Antibody side chains at a helical face of a Paracoccus DUF982 protein

The target is a DUF982 domain-containing protein from Paracoccus, possibly just one domain of it, and the binder is an antibody Fv. All structures and outcomes here are model predictions, and experiments might show something different.

Target sequence: MIEINWGKPLSFVISPEGEVKTFSTLETAAYWLDRKWPVDDVQRRHAAQMLDAAAHCMTPVGTAREAFAHAARSAGFLAVAKPH

Starting Fv: VH: QVQLQQSDAELVKPGASVKISCKASGYTFTIYSMHWAKQKPEQGLEWIGYIFPENGNTKYNEKFKGKATLTADKSSSTAYMQLNSLTSEDSAVYFCKRSWPGHWGQGTTLTVSS VL: DIQMTQSPASLSVSVGETVTITCRASENVGSSFAWYQQKQGKSPQLLVYAASDLADGVPSRFSGSGSGTQYSLKINSLQSEDFGSYYCQHSKSGPLTFGGGTRLEIK

Predicted complex (target, then binder):
């Protein structure tokens, strides 16, 4: 099963003003990597590929989740506990 | 900016084959699978299948096995769909669509007419 | 295969009205669910991803809701540019089937 959500949500501060975004699904993470990402680095491209592989049952969802977290940190997003 | 540019409309005779192209730009072609869909006039959308350009792996809707063949050329960032043994039932608009998050080509109209 | 049952097939409504379109999946698709708008002669455009998240540039009068097997698209205070066809699609597993579509026409 690809996933209904990816387990424990991931939350990051995404703006200098302190806005927090919580990511609970492959679909939301994929949209953000495609449309709302501030950098185009190897971590972004790797996370996008891992999300696509997970959506096609080629890799565990947890692996895609970890790749996304790495890409978020590389993009300068600050990990935070949810909910505030 | 992600773009999927499809080849021009085709008018063909029954029994022929056609190859529709979908040229991708604005992203790394091999990261995402490419999906194809069929839409008959005034009707809904049907999913045909997908291809992973990275390795050429495909998956098809059973309805389209033997009808459609999906390929990809990494060097030109272009996905292809070949349709064989055309009949009037194959007359439709065909779309390519990138996996995540809903980037579509403009569509290619296929008309099969004697 | 997961079947997507979309209703109604068509609606005639006036500008300013509120519309709800529903889609039922034959099995749990979770958040692997999207809504598309298609204007005549155009390709589908993403409205809602992950069941309830609006795509960028989509007016706030659109909202998606639902989980499991039952999903809805609501359009508040319909505008003239909202007429066209609407499709649901699941992305849970292949084949990635679409709903049969809803044609939204001016009354």
């Amino acid at each position: 099963m690809i996933e209904i959500n990816w387990g424990k949500p991931l939350s990051f501060v995404i703006s200098p003003e302190g806005e927090v975004k919580t990511f609970s699904t492959l679909e939301t993470a994929a949209y953000w990597l495609d449309r709302k990402w501030p950098v185009d680095d190897v971590q972004r491209r790797h996370a996008a590929q891992m999300l696509d592989a997970a959506a096609h049952c080629m890799t565990p969802v947890g692996t895609a989740r970890e790749a996304f977290a790495h890409a978020a940190r590389s993009a300068g997003f600050l990990a935070v506990a949810k909910p505030h | 900016q992600v773009q999927l540019q499809q080849s021009d409309a085709e008018l063909v005779k029954p029994g022929a084959s056609v190859k529709i192209s979908c040229k991708a730009s604005g992203y790394t072609f091999t990261i995402y699978s490419m999906h194809w869909a069929k839409q008959k006039p005034e009707q809904g959308l049907e999913w045909i299948g997908y291809i992973f350009p990275e390795n050429g792996n495909t998956k098809y809707n059973e309805k389209f096995k033997g009808k459609a063949t999906l390929t990809a050329d990494k060097s030109s960032s272009t996905a292809y769909m070949q349709l064989n043994s055309l009949t009037s039932e194959d007359s439709a608009v065909y779309f390519c669509k990138r996996s995540w998050p809903g980037h579509w080509g403009q569509g290619t109209t296929l008309t099969v007419s004697s | 295969d997961i079947q997507m049952t979309q209703s109604p097939a068509s609606l005639s409504v006036s500008v300013g009205e509120t519309v709800t379109i529903t889609c039922r999946a034959s099995e749990n698709v979770g958040s692997s669910f999207a809504w598309y708008q298609q204007k005549q002669g155009k390709s589908p455009q993403l409205l809602v991803y992950a069941a309830s998240d609006l795509a960028d540039g989509v007016p706030s009068r659109f909202s998606g809701s639902g989980s499991g097997t039952q999903y809805s698209l609501k359009i508040n205070s319909l505008q003239s540019e909202d007429f066209g066809s609407y499709y649901c699609q699941h992305s849970k597993s292949g084949p990635l089937t679409f709903g049969g579509g809803t044609r939204l026409e001016i009354k």

The site is mostly helical, spanning target Leu26 to Arg35 and Arg45 to His56, with loop residues such as Lys36 and Met58 alongside. Antibody residues are marked HC (heavy chain) or LC (light chain) and numbered sequentially along each chain. Each trial is compared with the parent sequence, the best design so far.

The first trial, HC I31D + LC A50N, is a large predicted setback. HC Ile31 in CDR-H1 packs against target Arg45, Ala48 and Gln49, while LC Ala50 in CDR-L2 only grazes the target. The variant has no reliable pose, so neither swap can be singled out.

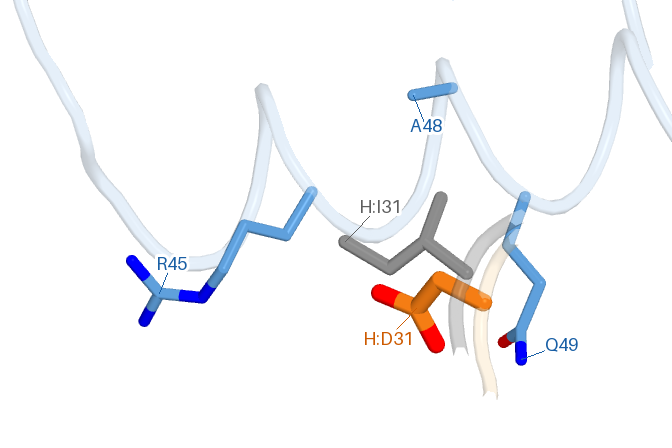
HC I31D overlaid on the earlier pose near target Arg45, Ala48 and Gln49, with the old side chain gray, the new one orange and target residues blue. Only one of the repeated predictions is pictured each time, with dashes for its possible hydrogen bonds; the discussion ignores those that don't recur across predictions.

With HC I31S + LC G30Y, modelled binding moves sharply downward. Serine offers less packing surface than isoleucine, and tyrosine adds bulk at a CDR-L1 position with no steady contact. Either might matter, but the model cannot place this variant with confidence.

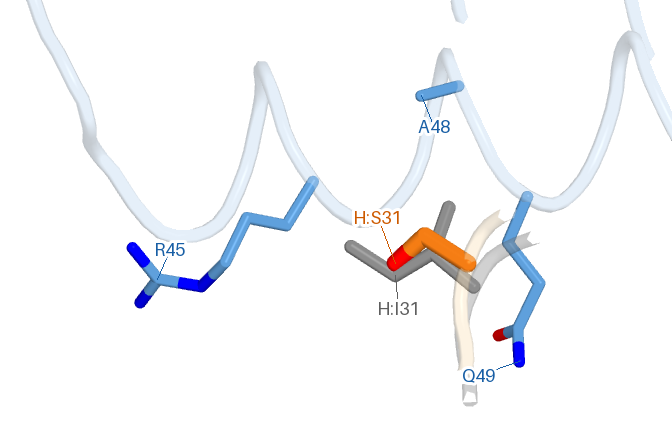
HC I31S overlaid on the earlier pose, with target Arg45, Ala48 and Gln49.

For HC Y50S + LC Y49I, the predicted verdict is much worse binding. HC Tyr50 in CDR-H2 lies against target His56, and the framework residue LC Tyr49 against target Thr28 and Tyr31. Both rings go at once and the pose becomes uncertain, suggesting that at least one matters.

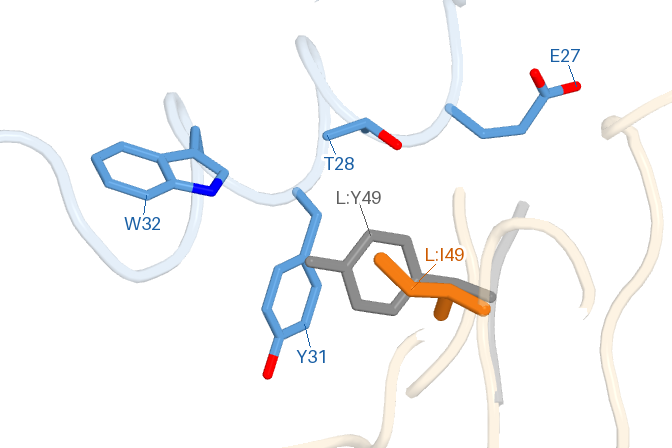
LC Y49I with target Glu27, Thr28, Tyr31 and Trp32.

The HC G102W variant is judged worse by the model. The glycine, in CDR-H3, just brushes target Arg35, and the tryptophan finds no steady partner. The contacts do not explain the loss; perhaps the loop needs glycine's backbone freedom.

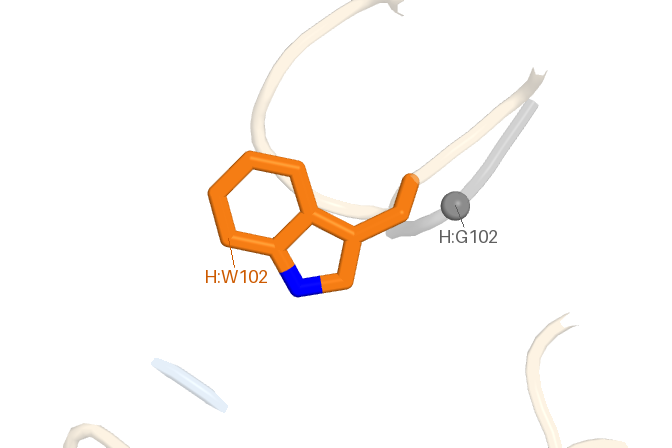
HC G102W, with no target residue close enough to draw.

The affinity of HC W100Y + LC Y49P is estimated to be far below that of the parent sequence. HC Trp100 in CDR-H3 spans both helical stretches, touching target Leu26, Glu27, Ala30, Asp52 and Ala55. Tyrosine is smaller, and proline may disturb the LC framework, but no dependable pose emerges to tell these effects apart.

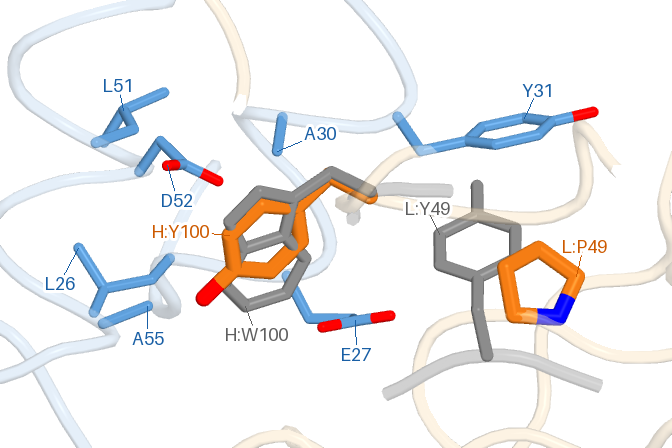
HC W100Y + LC Y49P with target Leu26, Glu27, Ala30, Tyr31, Leu51, Asp52 and Ala55.

HC R98N + LC S91I comes out as a predicted setback. HC Arg98 in CDR-H3 forms a salt bridge with target Asp34, which neutral asparagine cannot replace, while LC Ser91 in CDR-L3 scarcely reaches target Glu27. The lost charge is a plausible cause, though the swaps are paired and the pose is uncertain.

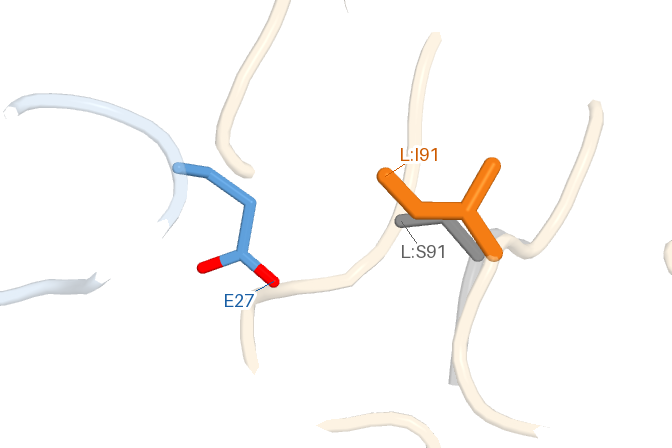
LC S91I with target Glu27.

After HC I31T + LC L96E, modelled binding moves upward. HC Thr31 keeps the packing on target Ala48 and Gln49 but lets go of Arg45. Nearby, the HC Thr30 backbone gains a hydrogen bond to target Gln49, and HC Ser33 gains one to target Asp52. HC His103 now packs on target Asp34, while LC Tyr49 leaves target Thr28. LC position 96 in CDR-L3 has no steady contact before or after, but an indirect contribution remains possible. Both swaps enter the parent sequence.

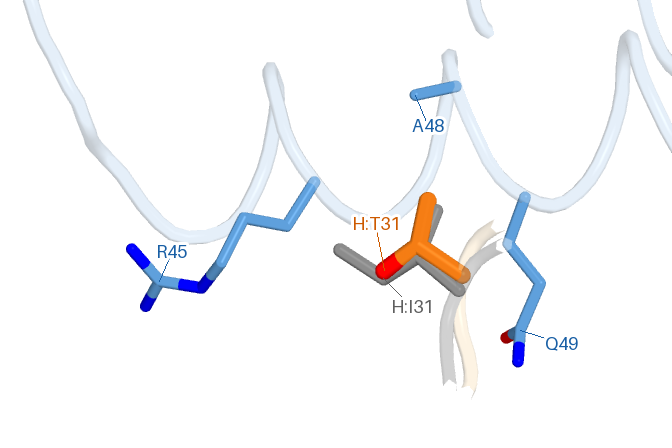
HC I31T with target Arg45, Ala48 and Gln49.

For HC W100G, the predicted verdict is greatly worsened binding. The tryptophan's packing across both helices, which now includes target Leu51, disappears, and glycine makes no steady contact. Gains elsewhere, HC His35 with target His56 and LC Tyr49 with target Thr28, do not compensate. This lone swap points to the indole as an anchor.

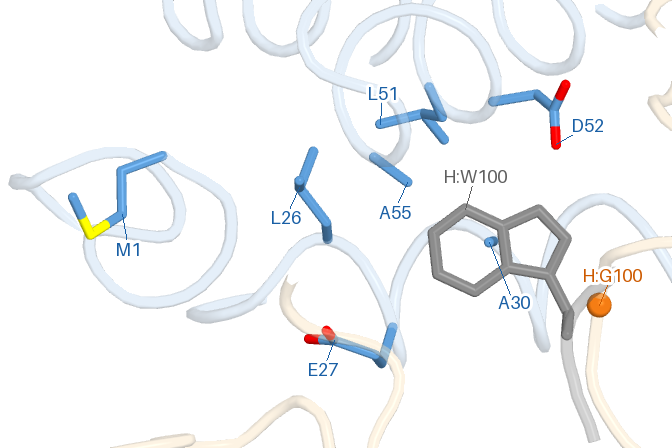
HC W100G with target Met1, Leu26, Glu27, Ala30, Leu51, Asp52 and Ala55.

The model judges HC W100Y + LC Y49M far worse. Methionine replaces the ring lying on target Tyr31, and again there is no trustworthy pose. Tyrosine may cover too little of the tryptophan's patch, but it has only been tried alongside the loss of LC Tyr49.

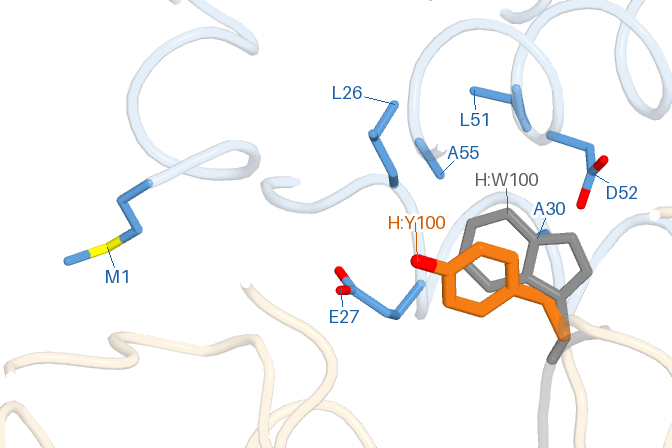
HC W100Y with target Met1, Leu26, Glu27, Ala30, Leu51, Asp52 and Ala55.

The affinity of LC S93G is estimated to be higher than that of the parent sequence. The serine, in CDR-L3, grazes target Met1, whereas the glycine lightly touches target Ala55, His56 and Cys57. Its neighbour LC Gly94 gains a backbone-to-backbone hydrogen bond with target Ala55, so glycine probably lets the loop settle against the helix end. HC His35 and Phe52 also engage target His56, although HC His103 stops packing on target Asp34. The swap is kept.

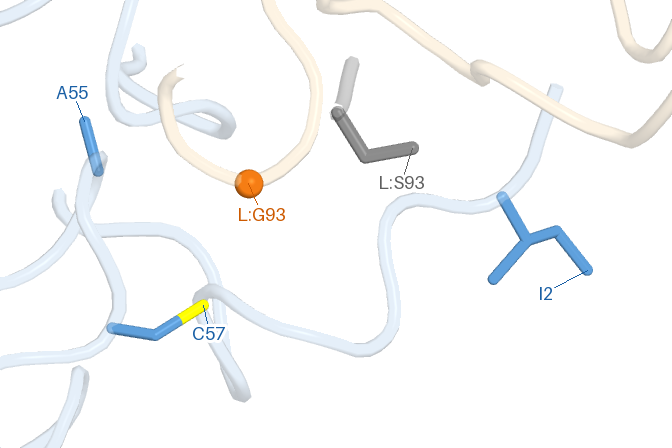
LC S93G with target Ile2, Ala55 and Cys57.

HC S99M + LC S32A is a predicted improvement. In CDR-H3, HC Met99 trades the serine's hydrogen bond to target Asp52 for packing on Asp52 and His56, and HC Phe52 also reaches that aspartate. LC Ala32 in CDR-L1 gives up a hydrogen bond to target Glu27, and HC Ser33 loses its bond to target His56. Closer packing may outweigh the lost polar contacts, though the credit belongs to the pair. Both are carried forward.

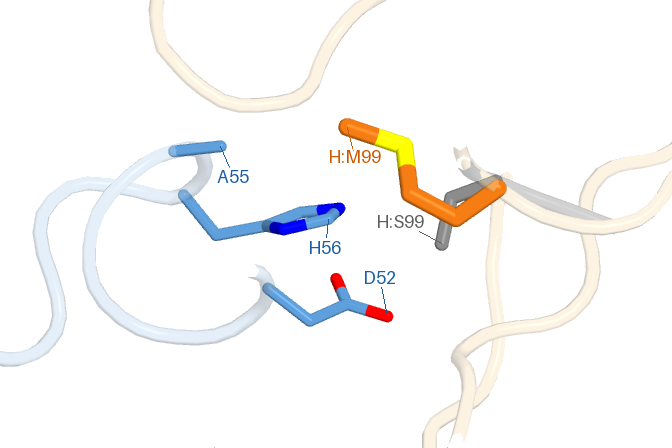
HC S99M with target Asp52, Ala55 and His56.

With HC P101G, modelled binding moves neither up nor down, and the parent sequence stands. This CDR-H3 position bonds to target Arg35 through its backbone, which glycine preserves. LC Leu46 and LC Ala55 gain packing on target Tyr31, perhaps offsetting lost contacts between HC His35 and target His56, HC Trp100 and target Leu26, and LC Asp56 and target Tyr31.

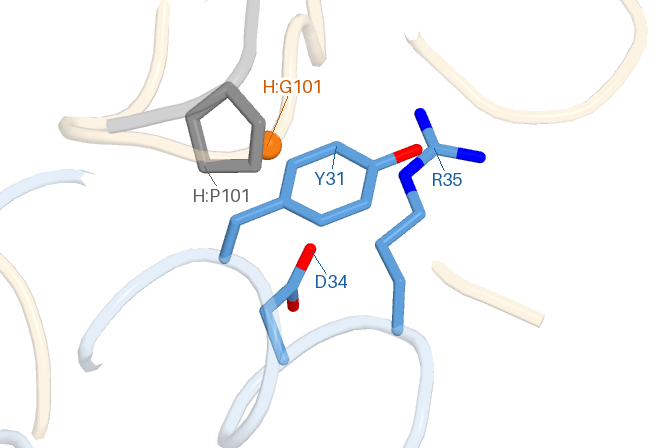
HC P101G with target Tyr31, Asp34 and Arg35.

For LC D56P, the predicted verdict is much poorer binding. LC Asp56 in CDR-L2 packs on target Tyr31, hydrogen-bonds to it through backbone and side chain, and forms a salt bridge with target Lys36. Proline has neither the carboxylate nor a backbone NH, which may be why no convincing pose remains.

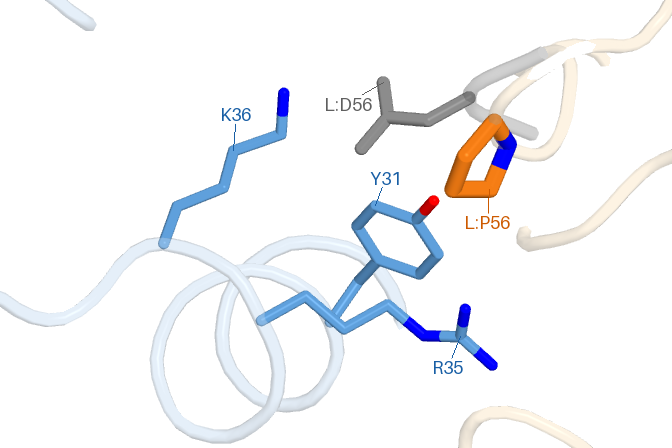
LC D56P overlaid on the earlier pose, with target Tyr31, Arg35 and Lys36.

The HC H103Y variant is judged worse by the model. Like the histidine, this CDR-H3 tyrosine hydrogen-bonds to target Asp34 and Arg35, and it adds packing on both. The contacts do not account for the drop; the larger ring may simply fit less comfortably.

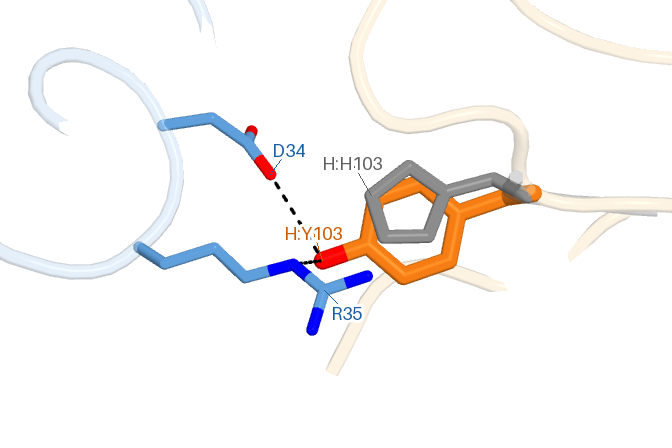
HC H103Y with target Asp34 and Arg35.

The affinity of HC P101Q is estimated to be close to that of the parent sequence, which is retained. The backbone bond to target Arg35 survives, while the bond from HC His35 to target His56 goes. As with glycine, the main chain seems to do the work here.

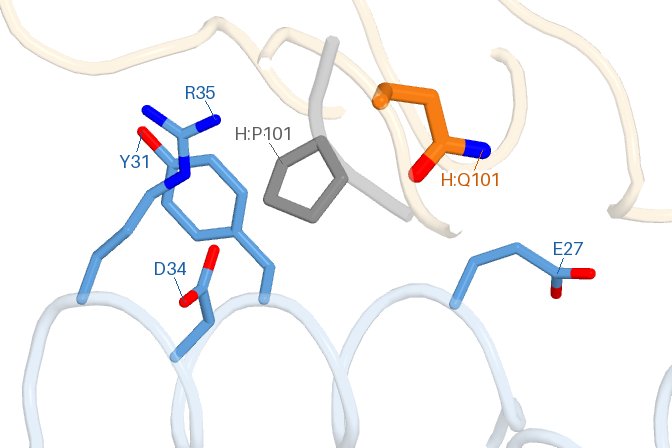
HC P101Q with target Glu27, Tyr31, Asp34 and Arg35.

HC Y32K + LC D56H is a large predicted setback. HC Tyr32 in CDR-H1 loses the ring that packs on target Ala48, and LC position 56 loses the negative charge facing target Lys36. The latter echoes the proline result, but with paired swaps and an unresolved pose, the cause stays open.

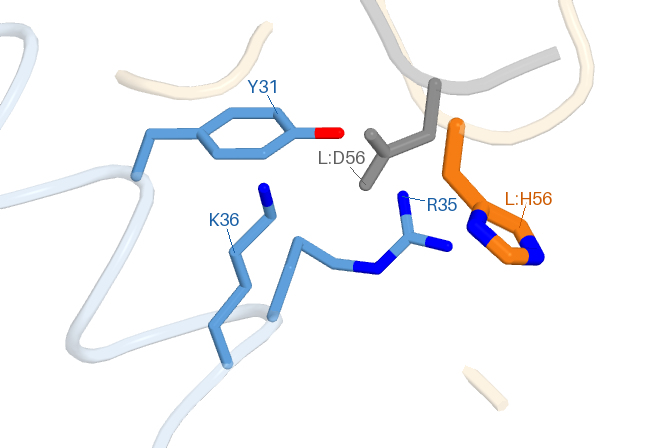
LC D56H with target Tyr31, Arg35 and Lys36.

The best design overall carries HC I31T + HC S99M + LC S32A + LC S93G + LC L96E. It has a confidently modelled interface and is predicted to bind far better than the starting Fv.

Final Fv: VH: QVQLQQSDAELVKPGASVKISCKASGYTFTTYSMHWAKQKPEQGLEWIGYIFPENGNTKYNEKFKGKATLTADKSSSTAYMQLNSLTSEDSAVYFCKRMWPGHWGQGTTLTVSS VL: DIQMTQSPASLSVSVGETVTITCRASENVGSAFAWYQQKQGKSPQLLVYAASDLADGVPSRFSGSGSGTQYSLKINSLQSEDFGSYYCQHSKGGPETFGGGTRLEIK

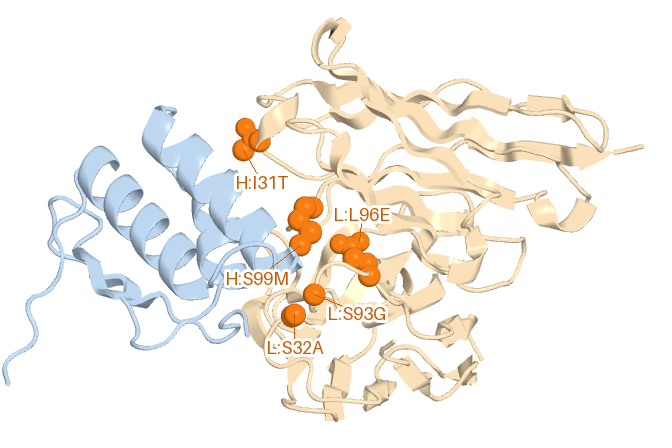
The final complex, with the target pale blue, the binder pale orange and side chains that differ from the start as orange spheres.

For this target, the predictions favor a broad aromatic anchor, HC Trp100, between the helices, and an acidic LC Asp56 beside target Tyr31 and Lys36. They favor glycine at LC position 93, apparently to bring the backbone up to target Ala55. Paired swaps give softer support to HC Met99 against target Asp52 and His56, HC Thr31 beside target Gln49, a positive HC Arg98 opposite target Asp34, and the rings of HC Tyr32, HC Tyr50 and LC Tyr49.

HC position 101 tolerates proline, glycine or glutamine, each preserving the backbone bond to target Arg35. The changes to avoid, going by the model, are shrinking the anchor, replacing the aspartate that faces target Lys36, and putting larger aromatics at HC Gly102 or HC His103.